Side-chain changes in a nanobody against a Nitrospinota anti-sigma factor antagonist

The target is an anti-sigma factor antagonist from Nitrospinota, possibly one domain of the full protein. Its sequence is: MASQGIEIAKANNNGIVSLSLKGYMDMNSSPDVREVLTQHFGGGTKAIIVDLSEVPYIDSSGIATLVEGLQWSHSSEKKFRLVGLTPTVKDIFEIARLLQVFEVFGTLEEATQGV

The binder is a nanobody (VHH), starting from: EVQLVESGGGLVKPGGSLRLSCAASGFTFMISPMAWFRQAPGKEREFVSKIDFDGSTEYADSVKGRFTISRDNAKNSLYLQMNSLRAEDTAVYYCAREEPGPHGSRFIWGQGTLVTVSS

Backbone model:
Amino acid sequence: MASQGIEIAKANNNGIVSLSLKGYMDMNSSPDVREVLTQHFGGGTKAIIVDLSEVPYIDSSGIATLVEGLQWSHSSEKKFRLVGLTPTVKDIFEIARLLQVFEVFGTLEEATQGV
Amino acid sequence: EVQLVESGGGLVKPGGSLRLSCAASGFTFMISPMAWFRQAPGKEREFVSKIDFDGSTEYADSVKGRFTISRDNAKNSLYLQMNSLRAEDTAVYYCAREEPGPHGSRFIWGQGTLVTVSS
């Protein structure tokens, strides 16, 4: 039985991989996001940018998935950036004391600068 | 440069206590899984305890109930409180930073601090 999924749109522009997510990041959907992230930590990838502008909610499972992506980016020397945190998701990051450890941007264009 | 500097080792009698500290620098400590390993003379380095970014902990069976791992993210410091020490706890204790990857983890090691449990 497929879980209530999250839409993941992928693009790669000269090693800058963007993942545009639409839906909730919870224990049902986060494994799908994790699988896609795993696929892009290699080769010529310079940066992974996760667009959260259509993600209205994230729980502890979703947060753990993003922290894993950040950890992997450090070990592979790639950039890991977030775009478009909605007010609810931003509050959740602040409560978890994680807002300051991620590079967060308002737009995808801003997130590609300095890559 | 990643640096891990252990302290707090020493000579202690069986049943005694020690608190090990590890000062960390050169990486984002608060999101890093951190661990203690130990190596007794003539033996392989073995896992003692791990604490993840969310505070969840794991212990080797041989130390459960006697050792407590903790972290202070504001001070970039890792601790190991060791109680009810036994002769078999004698070892060099290493602070370790885990570097998770999509295909497995590697560890960055400190220099170690010697703990000797002897009557």

The site is mostly helical. It includes the target's hydrophobic A64, V67, L70, L98 and V101, its polar Q71, H74 and S75, and a patch formed by T38, F41 and W72. Numbering runs sequentially along each chain, with no antibody scheme. Every structure here, and every gain, loss or tie, is a computed estimate rather than a measurement.

Each round makes one change to the best nanobody so far, the incumbent. Residues belong to the binder unless marked as the target's.

Round 1 tries F53->M in CDR2, where the phenylalanine rests against target A64 and V67. Predicted affinity is much lower, and the variant cannot be placed on the target with confidence. Methionine is also hydrophobic, so the loss suggests that this surface prefers a broad, rigid ring to a flexible chain.

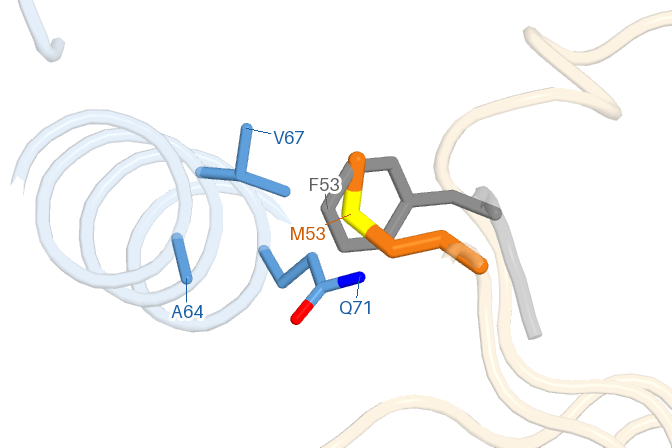
F53->M beside target A64, V67 and Q71, with the old side chain in gray, the new one in orange and target residues in blue. The close-ups each come from a single predicted structure, whose polar contacts are dashed; some don't hold up in repeat predictions, and the text doesn't count them.

Round 2 makes E99->T in CDR3, where the glutamate only grazes target S75. Computed binding is essentially unchanged, so E99 stays. Threonine makes no consistent contact, and simply removing the negative charge seems to offer little.

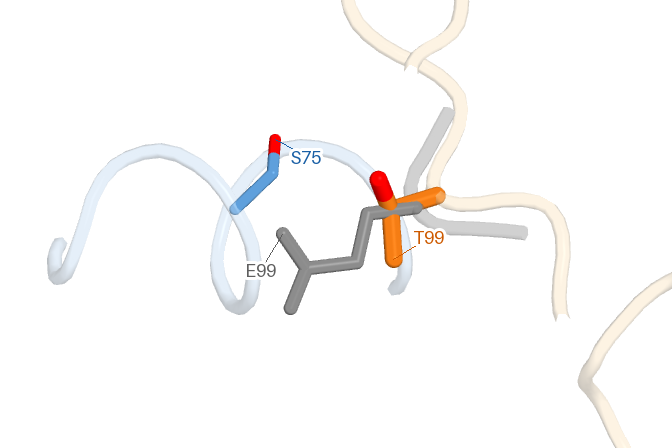
E99->T beside target S75.

Round 3 tests P102->L, replacing a CDR3 proline that nestles against target T38, F41 and W72. Computed binding goes down, and no reliable bound arrangement emerges. Proline stacks well on aromatic rings and restrains its own backbone, and leucine may give up either advantage.

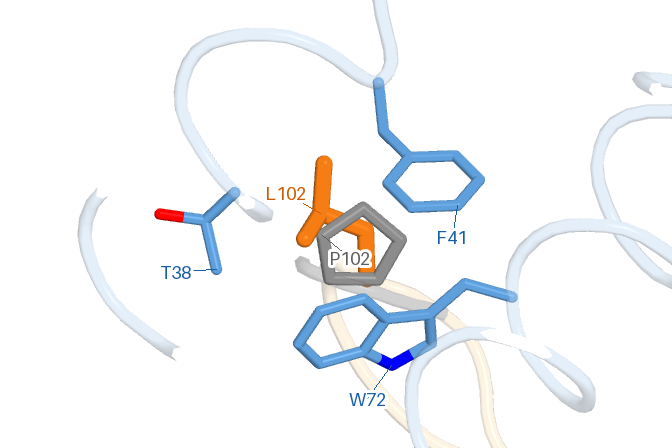
P102->L with target T38, F41 and W72.

Round 4 turns to CDR1 with T28->Q. The threonine lightly brushes target H74 and V101. Predicted affinity is about the same, and the incumbent stands. Glutamine lies against target H74 and hydrogen-bonds to it, but binder M30 loses its packing on target V101, so the two effects may cancel.

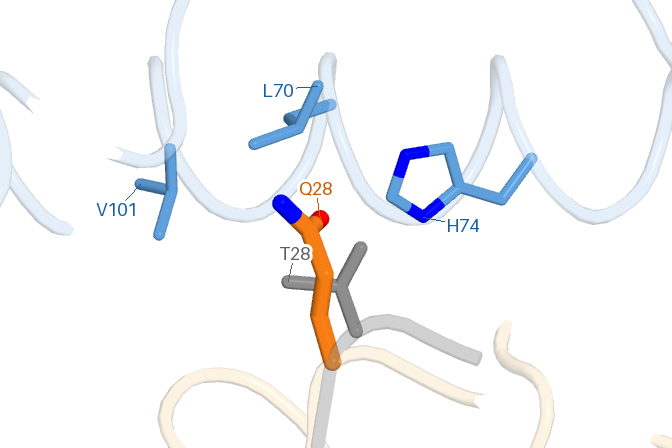
T28->Q near target L70, H74 and V101.

In round 5 the change is P33->L, at a CDR1 proline just within reach of target Q71. Computed binding goes down sharply. The model finds no convincing complex to inspect, though a larger side chain or a looser backbone could plausibly disturb the loop.

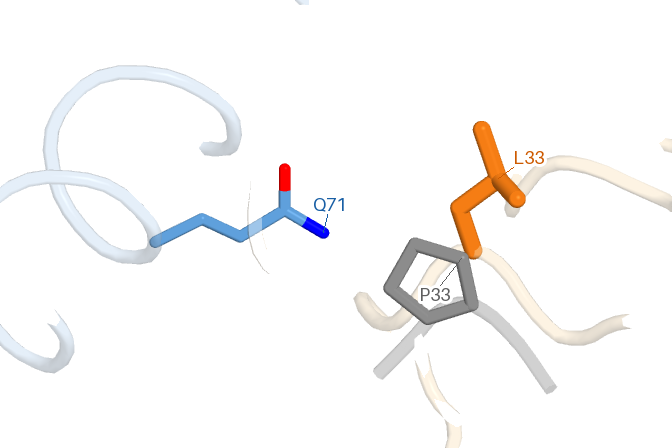
P33->L beside target Q71.

Round 6 tries I31->N. This CDR1 isoleucine sits against target L70 and V101, and there is a backbone hydrogen bond between it and target Q71. Predicted affinity is far lower, with no dependable placement of the binder. Asparagine is similar in size, but its amide is probably costly to bury against hydrocarbon side chains.

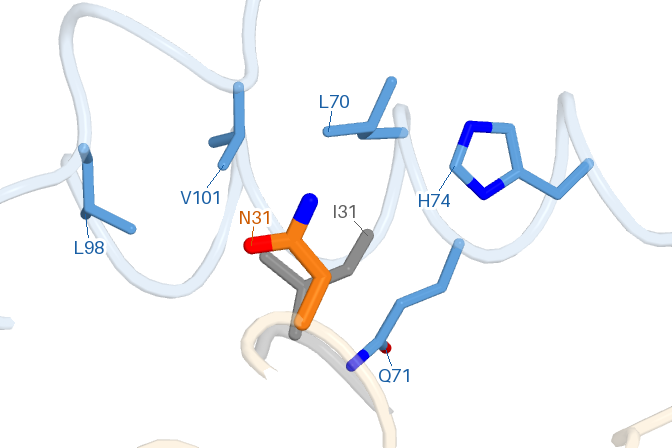
I31->N laid onto the earlier design's pose, with target L70, Q71 and V101.

Round 7 makes E99->L, again replacing the glutamate that skims target S75. Predicted affinity is higher, and this variant becomes the incumbent. Leucine itself hardly meets that serine, but binder P33 now packs against target Q71. Since threonine was neutral, the larger hydrophobic side chain may help indirectly by settling the loops.

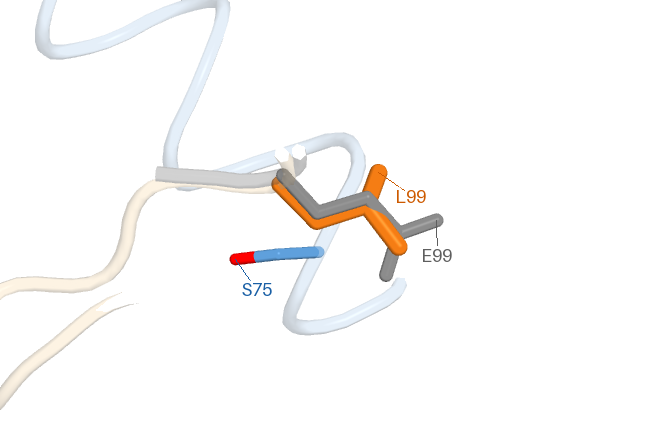
E99->L beside target S75.

Round 8 tests I31->S. In the incumbent, the isoleucine contacts target V67, L70 and V101 and keeps the backbone bond to target Q71. Computed binding goes down steeply, leaving the binding mode uncertain. Small, polar serine would likely leave that hydrophobic surface uncovered.

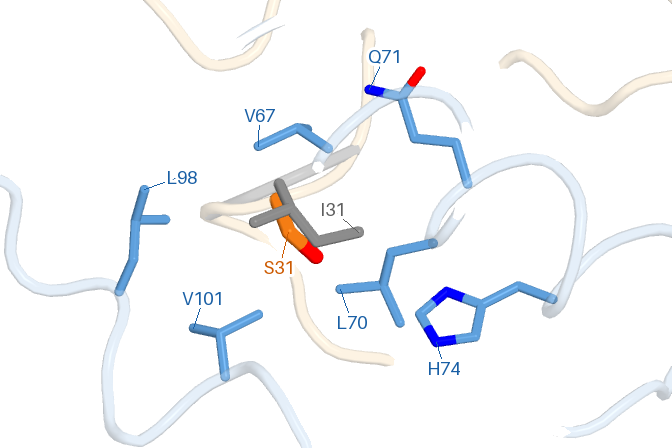
I31->S overlaid on the earlier design's pose, with target V67, L70, Q71 and V101.

Round 9 brings F53->Y, adding a hydroxyl to the ring that lies on target A64 and V67. Computed binding goes up, and Y53 joins L99 in the incumbent. The ring keeps target V67 and trades target A64 for target L98. Elsewhere, binder L99 closes onto target S75, while M30 loses a contact with target R97. Tyrosine preserves the aromatic face that methionine lacked and seems to seat it better, with no hydrogen bond to the target seen for the hydroxyl.

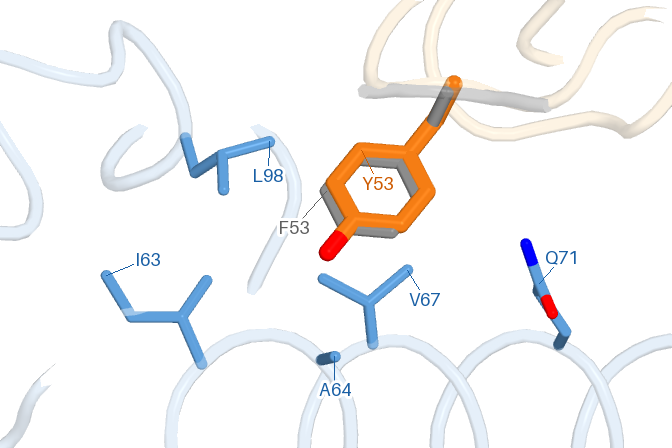
F53->Y among target I63, A64, V67, Q71 and L98.

Round 10 tries L99->H, where the leucine now rests on target S75. Predicted affinity is much lower. Histidine makes only glancing contact there, and binder R106 loses its hydrogen bond to the same serine's backbone. The flat, polar ring may shift CDR3 enough to weaken both interactions.

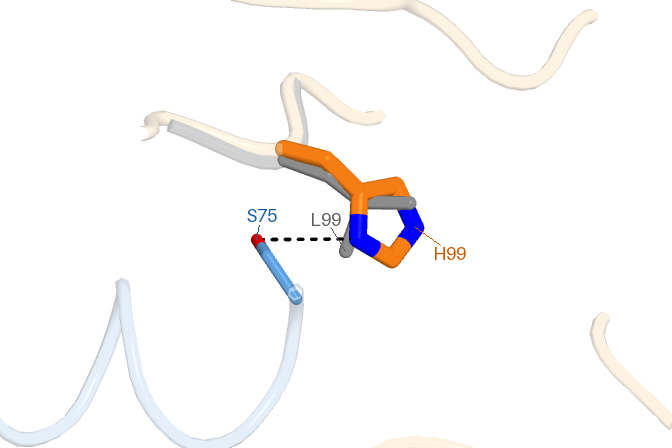
L99->H beside target S75.

Round 11 makes P33->Q, with the proline now packed against target Q71. Computed binding goes down by a wide margin. Glutamine scarcely reaches that residue despite its greater length. With both leucine and glutamine faring badly, proline's compact shape or backbone restraint looks more important than polarity.

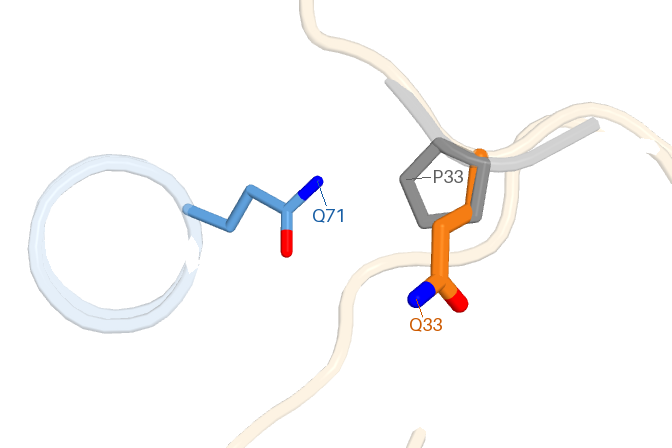
P33->Q beside target Q71.

Round 12 tests P100->F in CDR3. The proline leans on target Q71 and has a backbone hydrogen bond with target S75. The result is a far lower predicted affinity. Yet phenylalanine keeps both interactions and adds packing against target E68 and W72, so the contacts do not explain the loss. Fitting in the bulky ring may strain the loop.

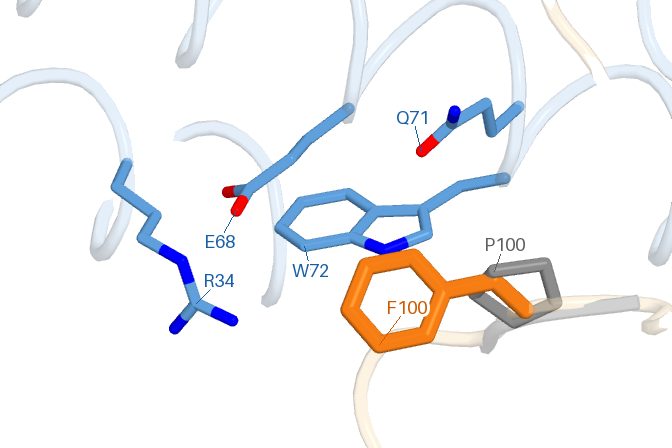
P100->F with target R34, E68, Q71 and W72.

Round 13 moves one position along with G101->T, at a glycine in marginal contact with target W72 and S75. Computed binding goes up, and T101 is carried forward with Y53 and L99. Threonine touches the same pair just as lightly, so the contacts offer no explanation. One possibility is that replacing flexible glycine lowers the cost of ordering CDR3.

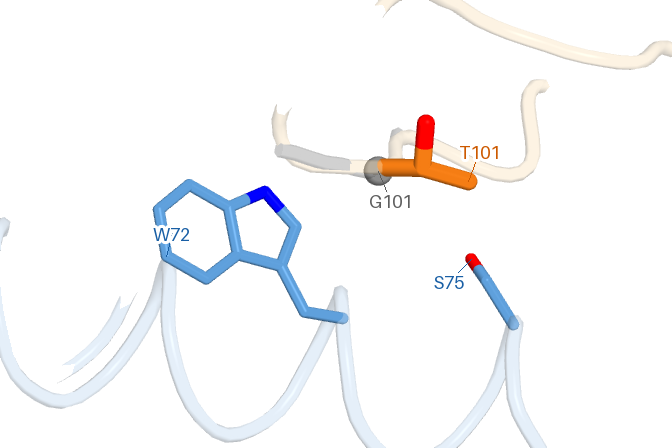
G101->T near target W72 and S75.

In round 14 the change is I31->Q. The isoleucine now contacts target L70, H74 and V101, with the backbone bond to target Q71 intact. Predicted affinity is much lower, and the model cannot settle on a complex. Glamutine reaches farther than asparagine or serine, but length apparently does not make up for a polar tip.

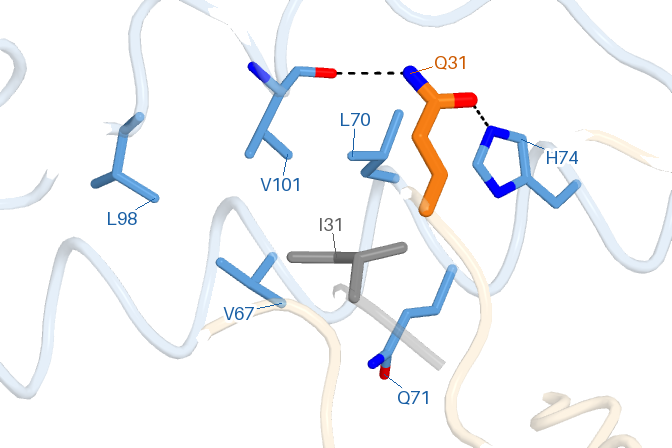
I31->Q among target L70, Q71, H74 and V101.

Round 15 tries R106->G, removing the CDR3 arginine that hydrogen-bonds to the backbone of target S75. Computed binding holds about level, and R106 stays. Glycine has no lasting contact with the target, so that bond seems to add little overall. Its loss alone therefore probably does not explain round 10.

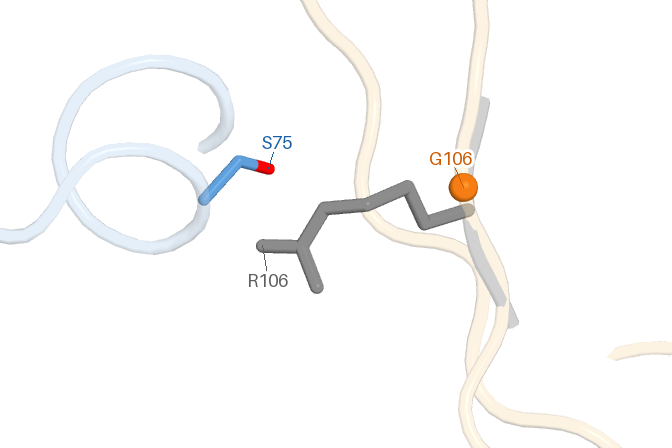
R106->G beside target S75.

Round 16 tests I31->H, at the isoleucine lying against target L70, H74 and V101. Computed binding goes down heavily, with no trustworthy bound structure. A polar ring appears to suit this largely hydrophobic spot as poorly as the amides and the hydroxyl do.

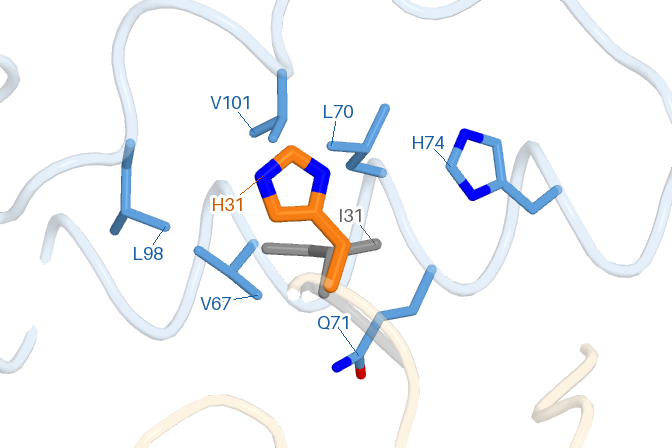
I31->H placed on the earlier design's pose, with target L70, Q71, H74 and V101.

Round 17 makes P100->A, where proline supplies packing on target Q71 and the backbone bond with target S75. Predicted affinity is roughly unchanged, so the incumbent keeps P100. Alanine retains the bond and gives up the packing, which suggests that the proline ring is dispensable here.

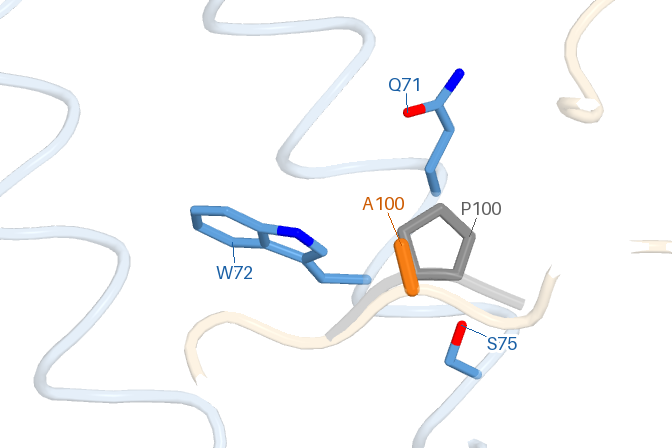
P100->A with target Q71, W72 and S75.

Round 18 tries T101->S, trimming a methyl group from the threonine that brushes target W72 and S75. Computed binding stays about where it was, and T101 remains. Serine makes the same faint contacts. This fits the idea that the earlier gain comes from replacing glycine, with little owed to the methyl.

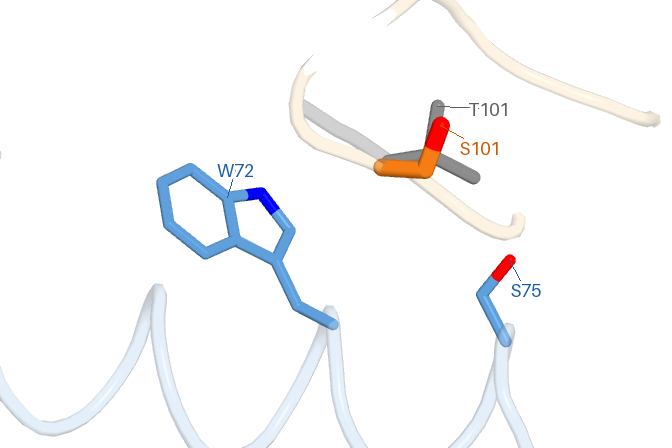
T101->S near target W72 and S75.

Round 19 tests P100->Q, at the proline that meets target Q71 and S75. Predicted affinity is lower, and the change is dropped. Like alanine, glutamine keeps the backbone bond and loses the packing, so contacts do not separate the two. Size may be the reason, since alanine is tolerated, glutamine is worse and phenylalanine is much worse.

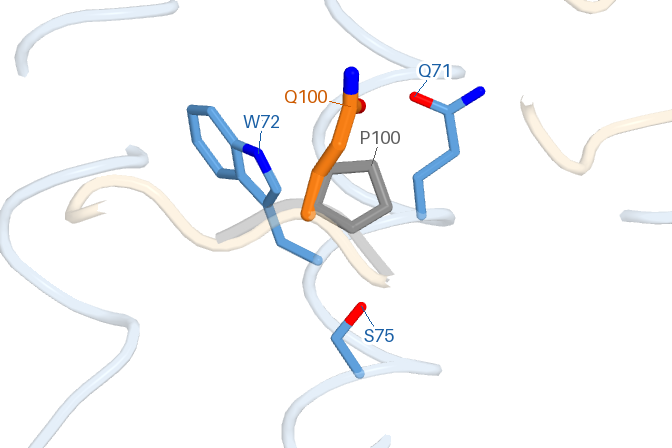
P100->Q with target Q71, W72 and S75.

The best design in the series carries F53->Y, E99->L and G101->T. Its predicted affinity is far higher than the starting design's, and its interface is modelled with confidence. Its sequence is: EVQLVESGGGLVKPGGSLRLSCAASGFTFMISPMAWFRQAPGKEREFVSKIDYDGSTEYADSVKGRFTISRDNAKNSLYLQMNSLRAEDTAVYYCARELPTPHGSRFIWGQGTLVTVSS

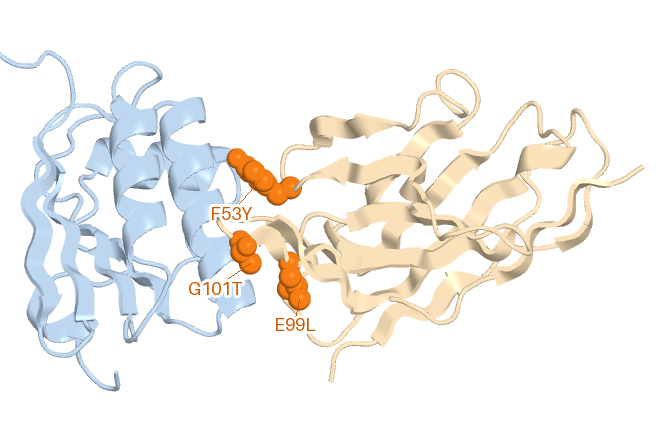
The final complex, with the target in pale blue, the binder in pale orange and the side chains that differ from the start as orange spheres.

For this target, the predictions favor covering the hydrophobic helical surface with an aliphatic side chain at binder position 31 and an aromatic one at 53. I31 lies on target L70, H74 and V101, with binder M30 also against that valine. Y53 covers target V67 and L98 and ranks above phenylalanine. Target Q71 is held by a backbone hydrogen bond with binder I31, a hydrogen bond with D52, and packing from P33 and P100. M30 and D52 are never varied, so their importance is untested.

In CDR3, the predictions favor leucine at 99 against target S75, a compact proline or alanine at 100 with its backbone bond to that serine, threonine or serine at 101, and proline at 102 against target T38, F41 and W72. Positions 28 and 106 each tolerate the one substitute tried.

The predictions argue against polar residues at 31, methionine at 53, histidine at 99, large side chains at 100, and the tested replacements for the prolines at 33 and 102. Added contacts alone are a poor guide to computed binding here, which seems to depend more on a close hydrophobic fit and on loops that keep their shape.